The binder covers a mostly helical surface of a YdhG-like domain-containing protein from Arthrobacter, where charged and nonpolar side chains from two helical segments lie beside short loops. It is a nanobody, numbered sequentially along its chain, as is the target. All structures and binding effects described here are computed, not measured.

Target sequence: MNEPSPAVDTLLERSDHPLRTTIMFLRTSILALPLPLGEHVKWNAPSYTHEGEDRVTFNLRPVDRVQLVLHRGAAVRDDVGTFVFADPSGLLAPITADRGTVGFTDLDDARAKQERFDALLLAWLQA

Starting nanobody: QVQLVETGGGLVQPGGSLRLSCAASGFTFSDYVMGWARQVPGKGLEWVSYIFPSGITVYQDSVKGRFTISRDNAKSTVYLQMNSLKPEDTAVYYCATFKLNYGSRSLFQSWGQGTQVTVSS

The predicted pose of the binder on its target:
Amino acid sequence: MNEPSPAVDTLLERSDHPLRTTIMFLRTSILALPLPLGEHVKWNAPSYTHEGEDRVTFNLRPVDRVQLVLHRGAAVRDDVGTFVFADPSGLLAPITADRGTVGFTDLDDARAKQERFDALLLAWLQA
Amino acid sequence: QVQLVETGGGLVQPGGSLRLSCAASGFTFSDYVMGWARQVPGKGLEWVSYIFPSGITVYQDSVKGRFTISRDNAKSTVYLQMNSLKPEDTAVYYCATFKLNYGSRSLFQSWGQGTQVTVSS
Repeated sequence: MNEPSPAVDTLLERSDHPLRTTIMFLRTSILALPLPLGEHVKWNAPSYTHEGEDRVTFNLRPVDRVQLVLHRGAAVRDDVGTFVFADPSGLLAPITADRGTVGFTDLDDARAKQERFDALLLAWLQA
Repeated sequence: QVQLVETGGGLVQPGGSLRLSCAASGFTFSDYVMGWARQVPGKGLEWVSYIFPSGITVYQDSVKGRFTISRDNAKSTVYLQMNSLKPEDTAVYYCATFKLNYGSRSLFQSWGQGTQVTVSS
């Protein structure tokens, strides 16, 4: 059972993001995953750690969608040249071999993509 | 009452194959994510594979290309075909089910009793 962070609660309570309900829905989806995750505020957004590293972080700058960044932390890892990830969901827009984004235009979009989002995160967090 | 019963474990030589089955009852099987996890001796429980209601599959990197998860909703059964087995695949394999409830952030999860897989010369 992954625990919500009080700091993220406060961040989101104070947020005037137009898609706040979509952000809240996606947060609930992430916390419900059957994997150990930590939640904290980083880069002025909710961020999720697995095995001590930030792996999934909201990007709240866009106001016309909710974006998440899938990554392996701020520092480039030694194995980036050999890291391979095959997205089972079709949702990931790659930036580099070990970085990509997923976007949601509204709550209906997030609901329609829900199973694919779960599959993406389960695959990503175990890669 | 939810029941998950694993079968198909056994002793096999490196490079061999086994097929695990998990018969499920007590819930609407087609609505649930099904999966396999394993308990490696002296180590913690680790995820192996998931299969979603839509048929999307997810694999741990160490088994990808060697293991295949599948489901038969008519028989309420999930399978794990394990090919090219290695000594490091030796573990107790557990069938699991879960359904994510996003409206209330609750996770339904249930596990079987496990089946031993031993890969040894």

At the start, the binder's CDR2 loop lies along the target helix from Glu115 to Ala123, while CDR3 reaches target residues including Phe25, Ala32, Pro34 and Asp118. This design is the first lead.

## Leu100Arg and Arg105Gly

Following these CDR3 mutations, the target is predicted to be bound better than by the starting design. Leu100 rests against target Ala32 and Asp118, whereas Arg100 only grazes Gln114. Gly105 gives up the arginine's contacts near the target's N-terminus and just brushes Thr28. These sparser contacts do not explain the gain. The mutant becomes the current lead.

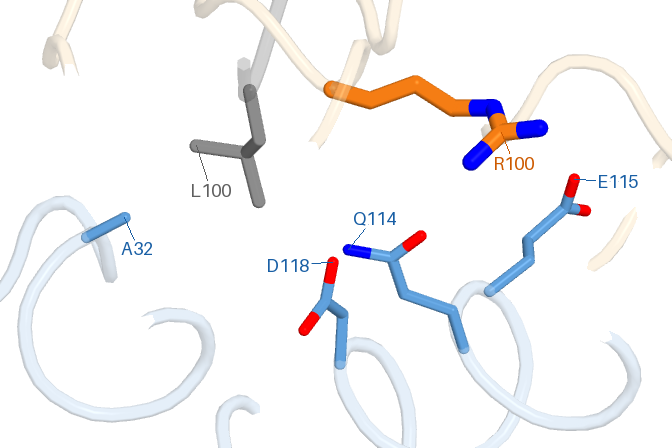
Leu100Arg, with the old side chain gray, the new one orange and target Ala32, Gln114, Glu115 and Asp118 blue. These views use one predicted model apiece and draw its polar contacts as dashes; only those that persist from model to model count as bonds in the text.

## Val33Thr and Asn101Asp

For this mutant, predicted affinity improves greatly. Position 33 in CDR1 makes no lasting target contact with either side chain, and Asp101 in CDR3 barely reaches target Gln114. Elsewhere, binder Trp47 meets target Leu122 and Arg100 settles against Gln114, while some CDR2 contacts shift, suggesting an indirect effect on loop shape or orientation. Both mutations join the current lead.

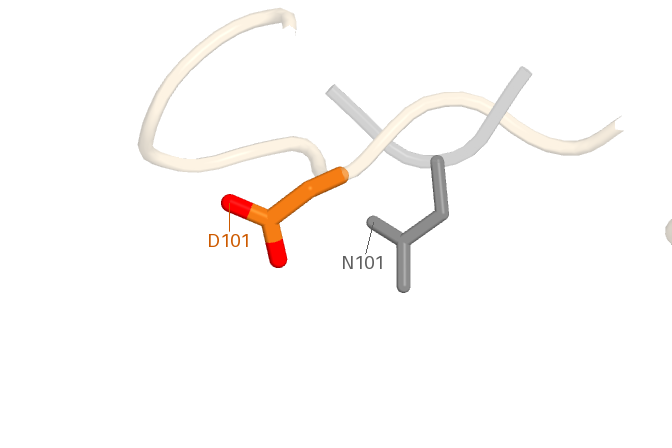
Asn101Asp, with no target residue close enough to be drawn.

## Phe52Val and Gly103Asn

In this mutant, the modelled hold on the target is much weaker. Phe52 in CDR2 spans target Glu115, Asp118 and Ala119, but valine reaches only Glu115. Asn103 preserves the backbone hydrogen bond to target Arg111. Reduced coverage of the helix is a plausible cause, though the pair is not separated.

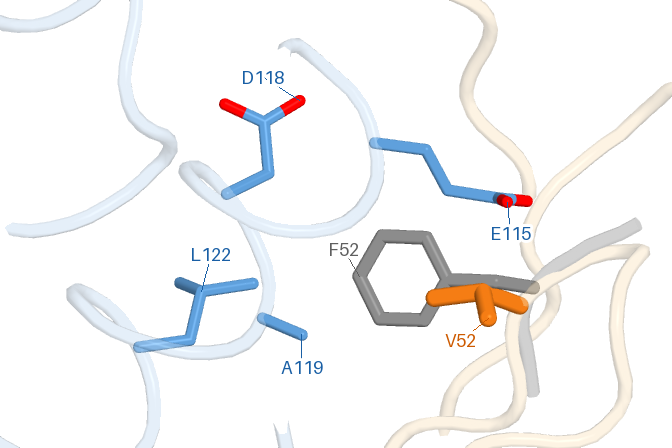
Phe52Val beside target Glu115, Asp118, Ala119 and Leu122.

## Tyr50Glu and Thr57Met

With these CDR2 mutations, the binder likely ranks far below the current lead. Tyr50 lies against target Pro34 and Leu122, which glutamate scarcely contacts, and Met57 loses threonine's faint contact with target Pro88. A carboxylate is probably a poor substitute for a ring on this nonpolar patch.

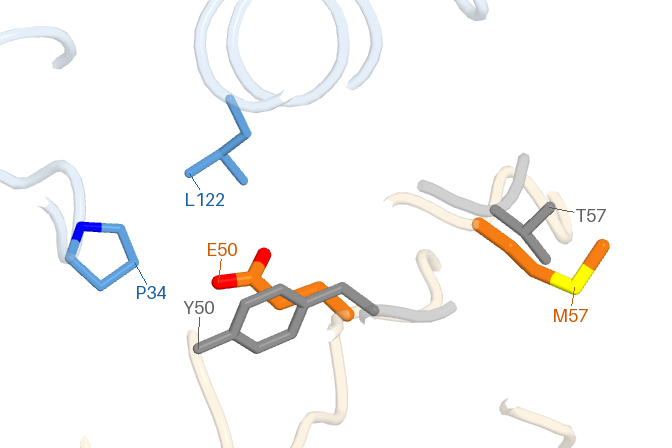
Tyr50Glu and Thr57Met, with target Pro34 and Leu122.

## Phe98Val

This mutant probably binds much less strongly. Phe98 in CDR3 only skims target Pro34 and Asp118, and valine makes no stable contact. Binder Tyr102 also loses its hold on target Arg111, so the ring may help support the loop.

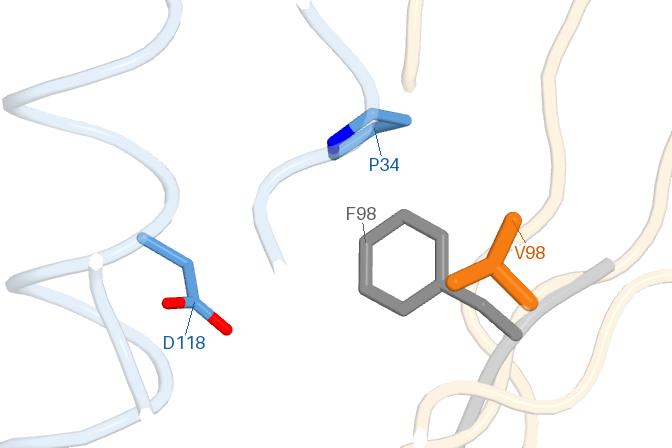
Phe98Val near target Pro34 and Asp118.

## Tyr102Asn

Should this mutation be made, recognition of the target is expected to stay about the same. Asparagine loses the ring's contact with target Arg111 but retains the backbone hydrogen bond, suggesting that the ring is dispensable. The current lead keeps Tyr102.

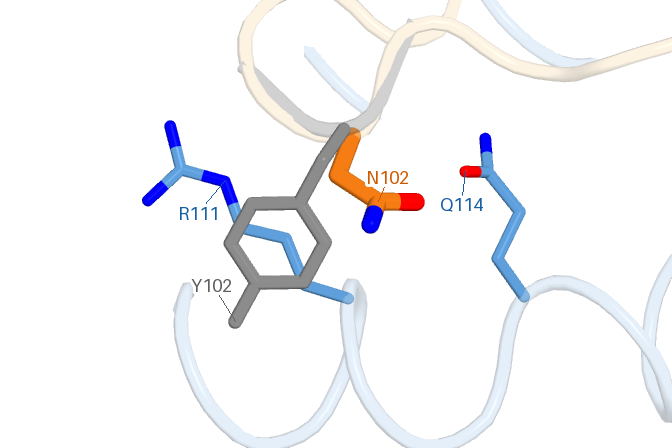
Tyr102Asn with target Arg111 and Gln114.

## Arg100Thr

Following this mutation, the target is predicted to be bound far worse than by the current lead. There, Arg100 forms a salt bridge with target Asp118, hydrogen-bonds to the Ser29 backbone and lies against Gln114. Threonine contacts only Ala32, apparently lacking the reach and charge to link the two helical segments.

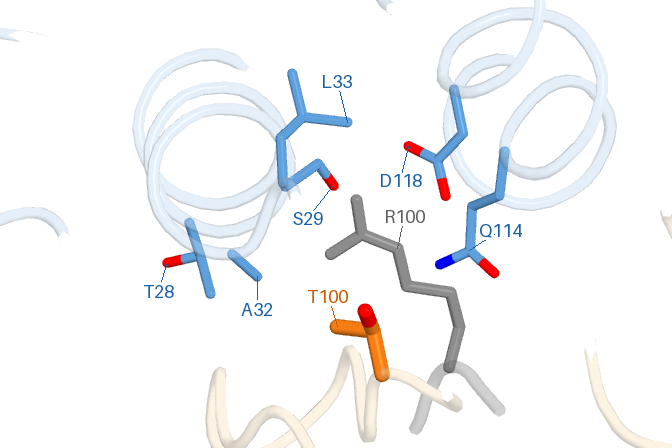
Arg100Thr among target Ser29, Ala32, Gln114 and Asp118.

## Tyr50Asp and Arg100Lys

For this mutant, computed affinity declines sharply. It cannot be placed reliably on the target, so its contacts are unknown. Aspartate removes the ring that covers target Pro34 and Leu122, while lysine keeps arginine's charge but offers fewer hydrogen-bonding options. Either could contribute.

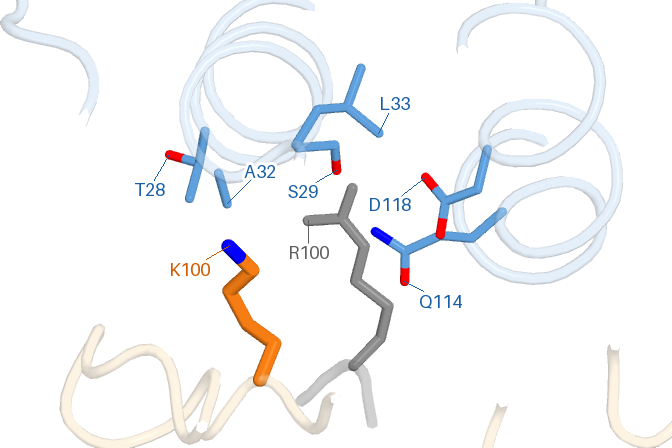
Arg100Lys, laid onto the earlier design's pose, with target Ser29, Gln114 and Asp118.

## Ser54Arg and Gly105Ala

In this mutant, the predicted grip is much weaker. Arg54 in CDR2 keeps the backbone hydrogen bond to target Glu115 but loses the serine hydroxyl's bond, and no salt bridge replaces it. Ala105 presses on target Phe25, Thr28 and Ser29, which glycine only brushes. The lost bond or crowding of CDR3 may be responsible.

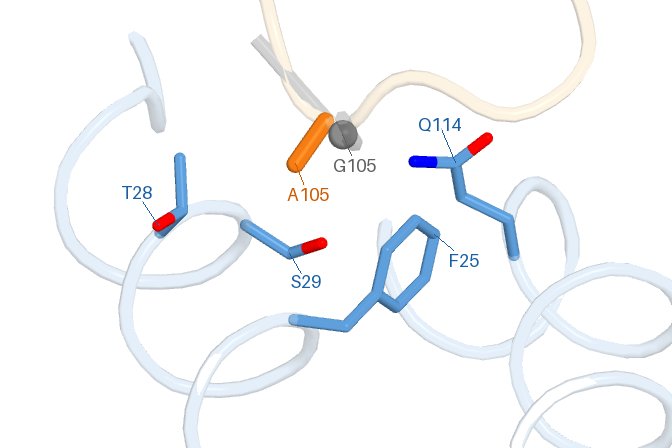
Gly105Ala facing target Phe25, Thr28, Ser29 and Gln114.

## Phe52Leu

With this mutation, the binder likely falls well below the current lead. Leucine retains target Glu115 and Ala119 but loses Asp118, and binder Trp47 shifts from target Leu122 and Gln126 toward Pro34. Hydrophobicity alone seems insufficient, and the flat phenyl ring probably fits the helix better.

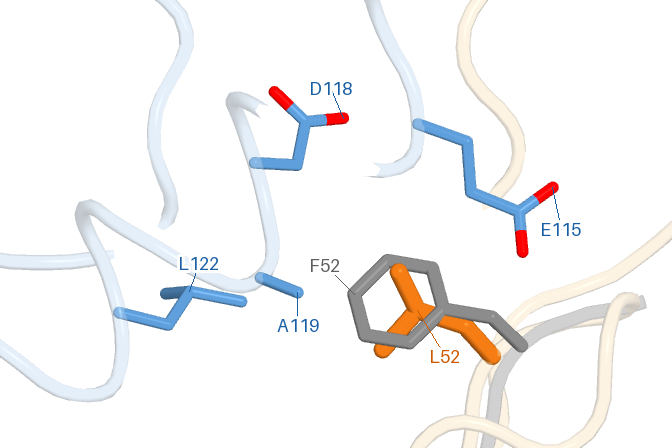
Phe52Leu with target Glu115, Asp118, Ala119 and Leu122.

## Arg100Leu and Gly103Asp

This mutant probably binds far less strongly. Leu100 contacts target Ala32 in place of arginine's links to Ser29, Gln114 and Asp118. Asp103 trades a backbone hydrogen bond for a salt bridge with target Arg111. That new charge pair apparently cannot offset what is lost.

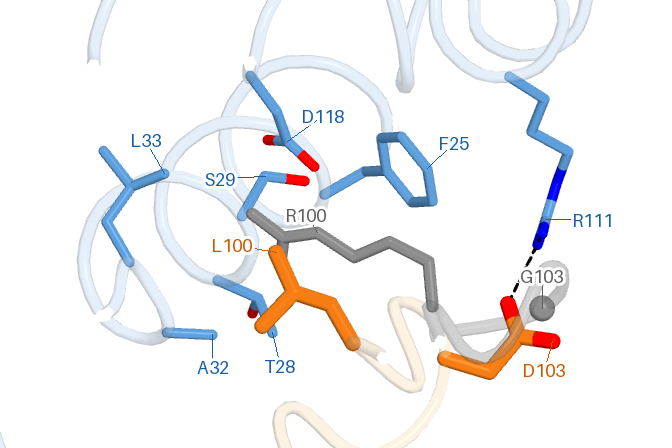
Arg100Leu and Gly103Asp, with target Ser29, Ala32, Arg111 and Asp118.

## Lys99Tyr and Tyr102Arg

Should these CDR3 mutations be made, recognition is predicted to deteriorate. Position 99 has no persistent target contact before or after. Arg102 keeps the backbone bond to target Arg111 and loses the ring contact. Asparagine does the same without a predicted cost, so the contacts leave the decline unexplained.

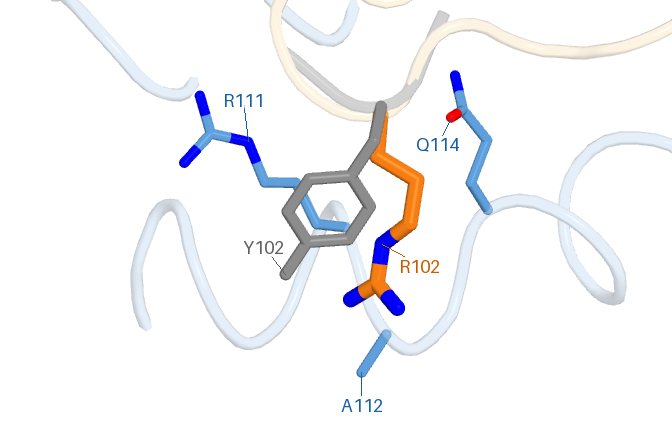
Tyr102Arg near target Arg111, Ala112 and Gln114.

## Phe52Trp and Leu107Arg

Following these mutations, modelled binding is far worse than for the current lead. Trp52 adds target Leu122 to phenylalanine's contacts. Arg107 in CDR3 keeps leucine's contact with target Ala32, adds Pro34 and hydrogen-bonds to the Ala32 and Leu33 backbone. Extra contacts do not account for a loss, though excess bulk or a partly buried charge might.

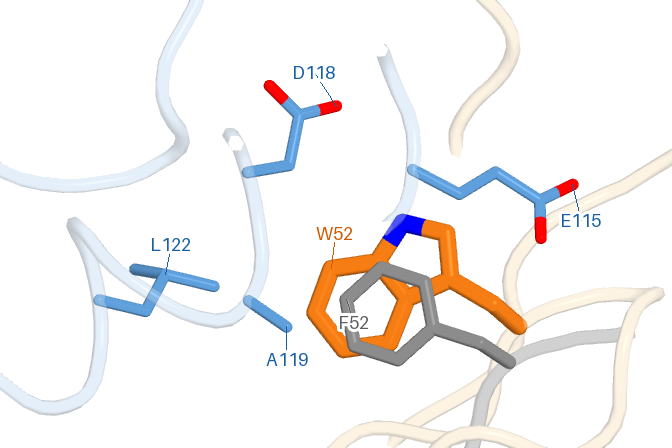
Phe52Trp against target Glu115, Asp118, Ala119 and Leu122.

## Ser54Asn and Ser104Leu

For this mutant, predicted affinity drops steeply. No dependable bound arrangement emerges. In the current lead, Ser54 hydrogen-bonds to target Glu115 and Ser104 in CDR3 lightly touches target Phe25 and Thr28. Both replacements are larger, but the cause remains unresolved.

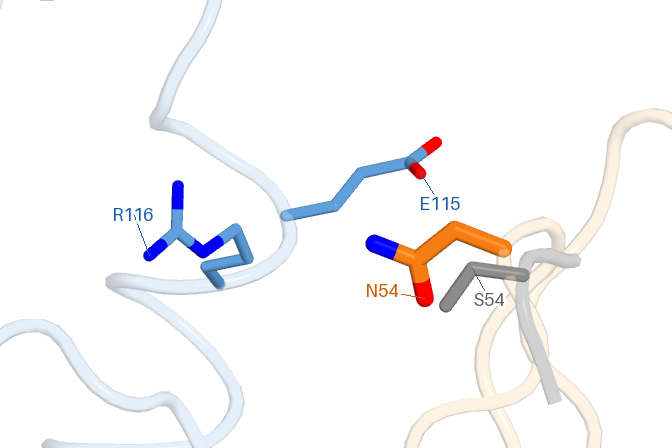
Ser54Asn with target Glu115 and Arg116.

## Gly103Arg

In this mutant, the computed hold on the target is stronger. Arg103 preserves the backbone hydrogen bond to target Arg111 while placing its own positive charge nearby. Like charges ordinarily repel, so the contacts do not explain the gain, although replacing glycine may stiffen CDR3. The mutation enters the current lead.

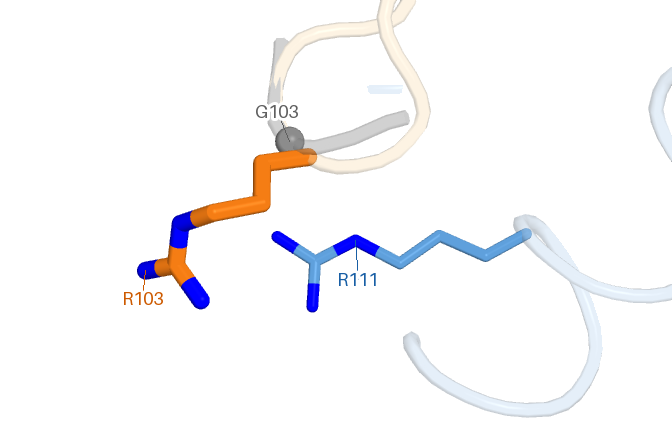
Gly103Arg beside target Arg111.

## Arg100Ile

With this mutation, the binder likely ranks below the current lead. Isoleucine rests against target Ala32 and Leu33, giving up the Asp118 salt bridge and the Ser29 hydrogen bond. As with threonine, contact around Ala32 seems a poor exchange for these polar links.

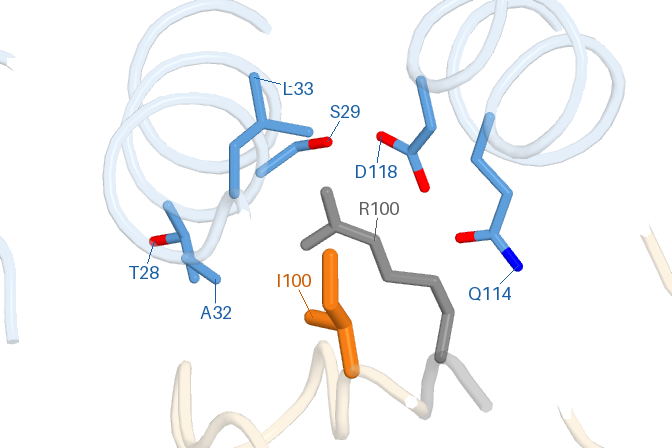
Arg100Ile among target Ser29, Ala32, Leu33 and Asp118.

## Phe52Ser and Gly105Gln

This mutant probably binds much more weakly. Ser52 hydrogen-bonds to target Glu115 but leaves Asp118 and Ala119. Gln105 fills the space beside target Phe25 and Thr28 and bonds to Ser29 and Gln114. The new bonds may not repay the missing ring, or glutamine may itself crowd the site.

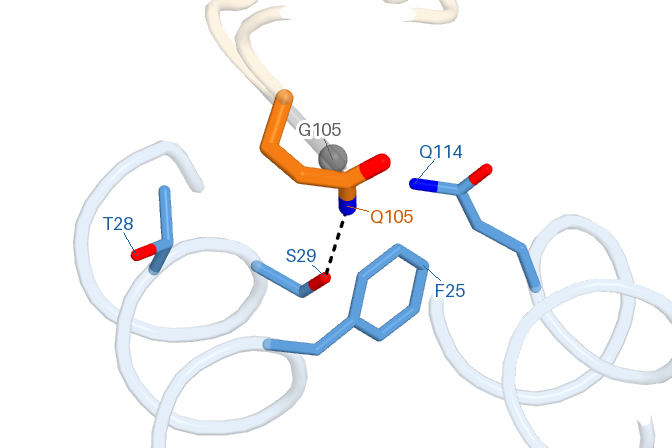
Gly105Gln with target Phe25, Thr28, Ser29 and Gln114.

## Tyr50Asp

Should this mutation be made alone, recognition is expected to deteriorate markedly. Aspartate loses target Pro34 and hardly reaches Leu122, and binder Asp61 loses a contact with target Gln126. The result supports the inference that this nonpolar patch suits a ring better than a short acidic side chain.

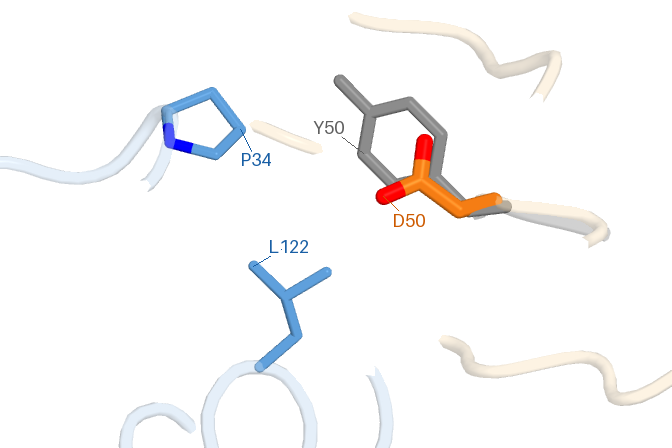
Tyr50Asp near target Pro34 and Leu122.

## The final design and what the predictions favor

The best design carries Val33Thr, Leu100Arg, Asn101Asp, Gly103Arg and Arg105Gly. It is predicted to bind far better than the start, with a confidently modelled interface.

Final nanobody: QVQLVETGGGLVQPGGSLRLSCAASGFTFSDYTMGWARQVPGKGLEWVSYIFPSGITVYQDSVKGRFTISRDNAKSTVYLQMNSLKPEDTAVYYCATFKRDYRSGSLFQSWGQGTQVTVSS

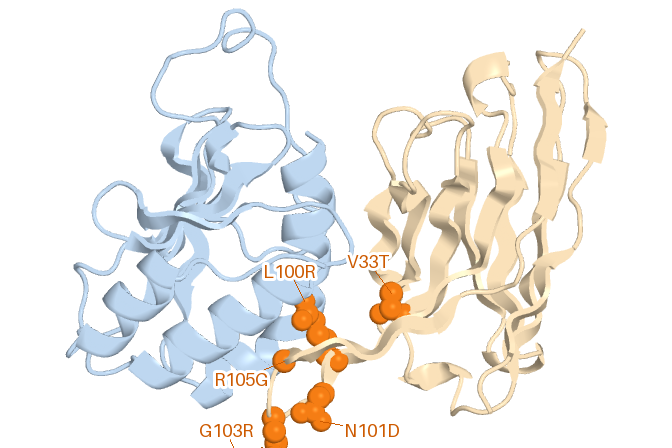
The whole final complex, with the target pale blue, the binder pale orange and side chains that differ from the start as orange spheres.

The predictions favor binder Tyr50 over target Pro34 and Leu122, Phe52 along the Glu115 to Ala119 stretch, and Phe98 near Pro34. They also favor binder Arg100, whose long, charged side chain links target Asp118 to the Ser29 backbone. Binder Trp47, Val58, Gln60 and Asp61 extend the interface toward target Leu122 and Gln126.

Binder positions 102 and 103 hold target Arg111 through backbone hydrogen bonds, with tyrosine or asparagine acceptable at 102 and arginine preferred to glycine at 103. Binder Ser54, bonded to target Glu115, and the small Gly105 appear worth keeping, as do Thr33, Asp101 and Leu107, although all were varied only in pairs.

The predictions argue against acidic residues at binder position 50, smaller side chains at 52 or 98, and shorter, uncharged ones at 100. Additional contacts are not in themselves a sign of better predicted binding to this target.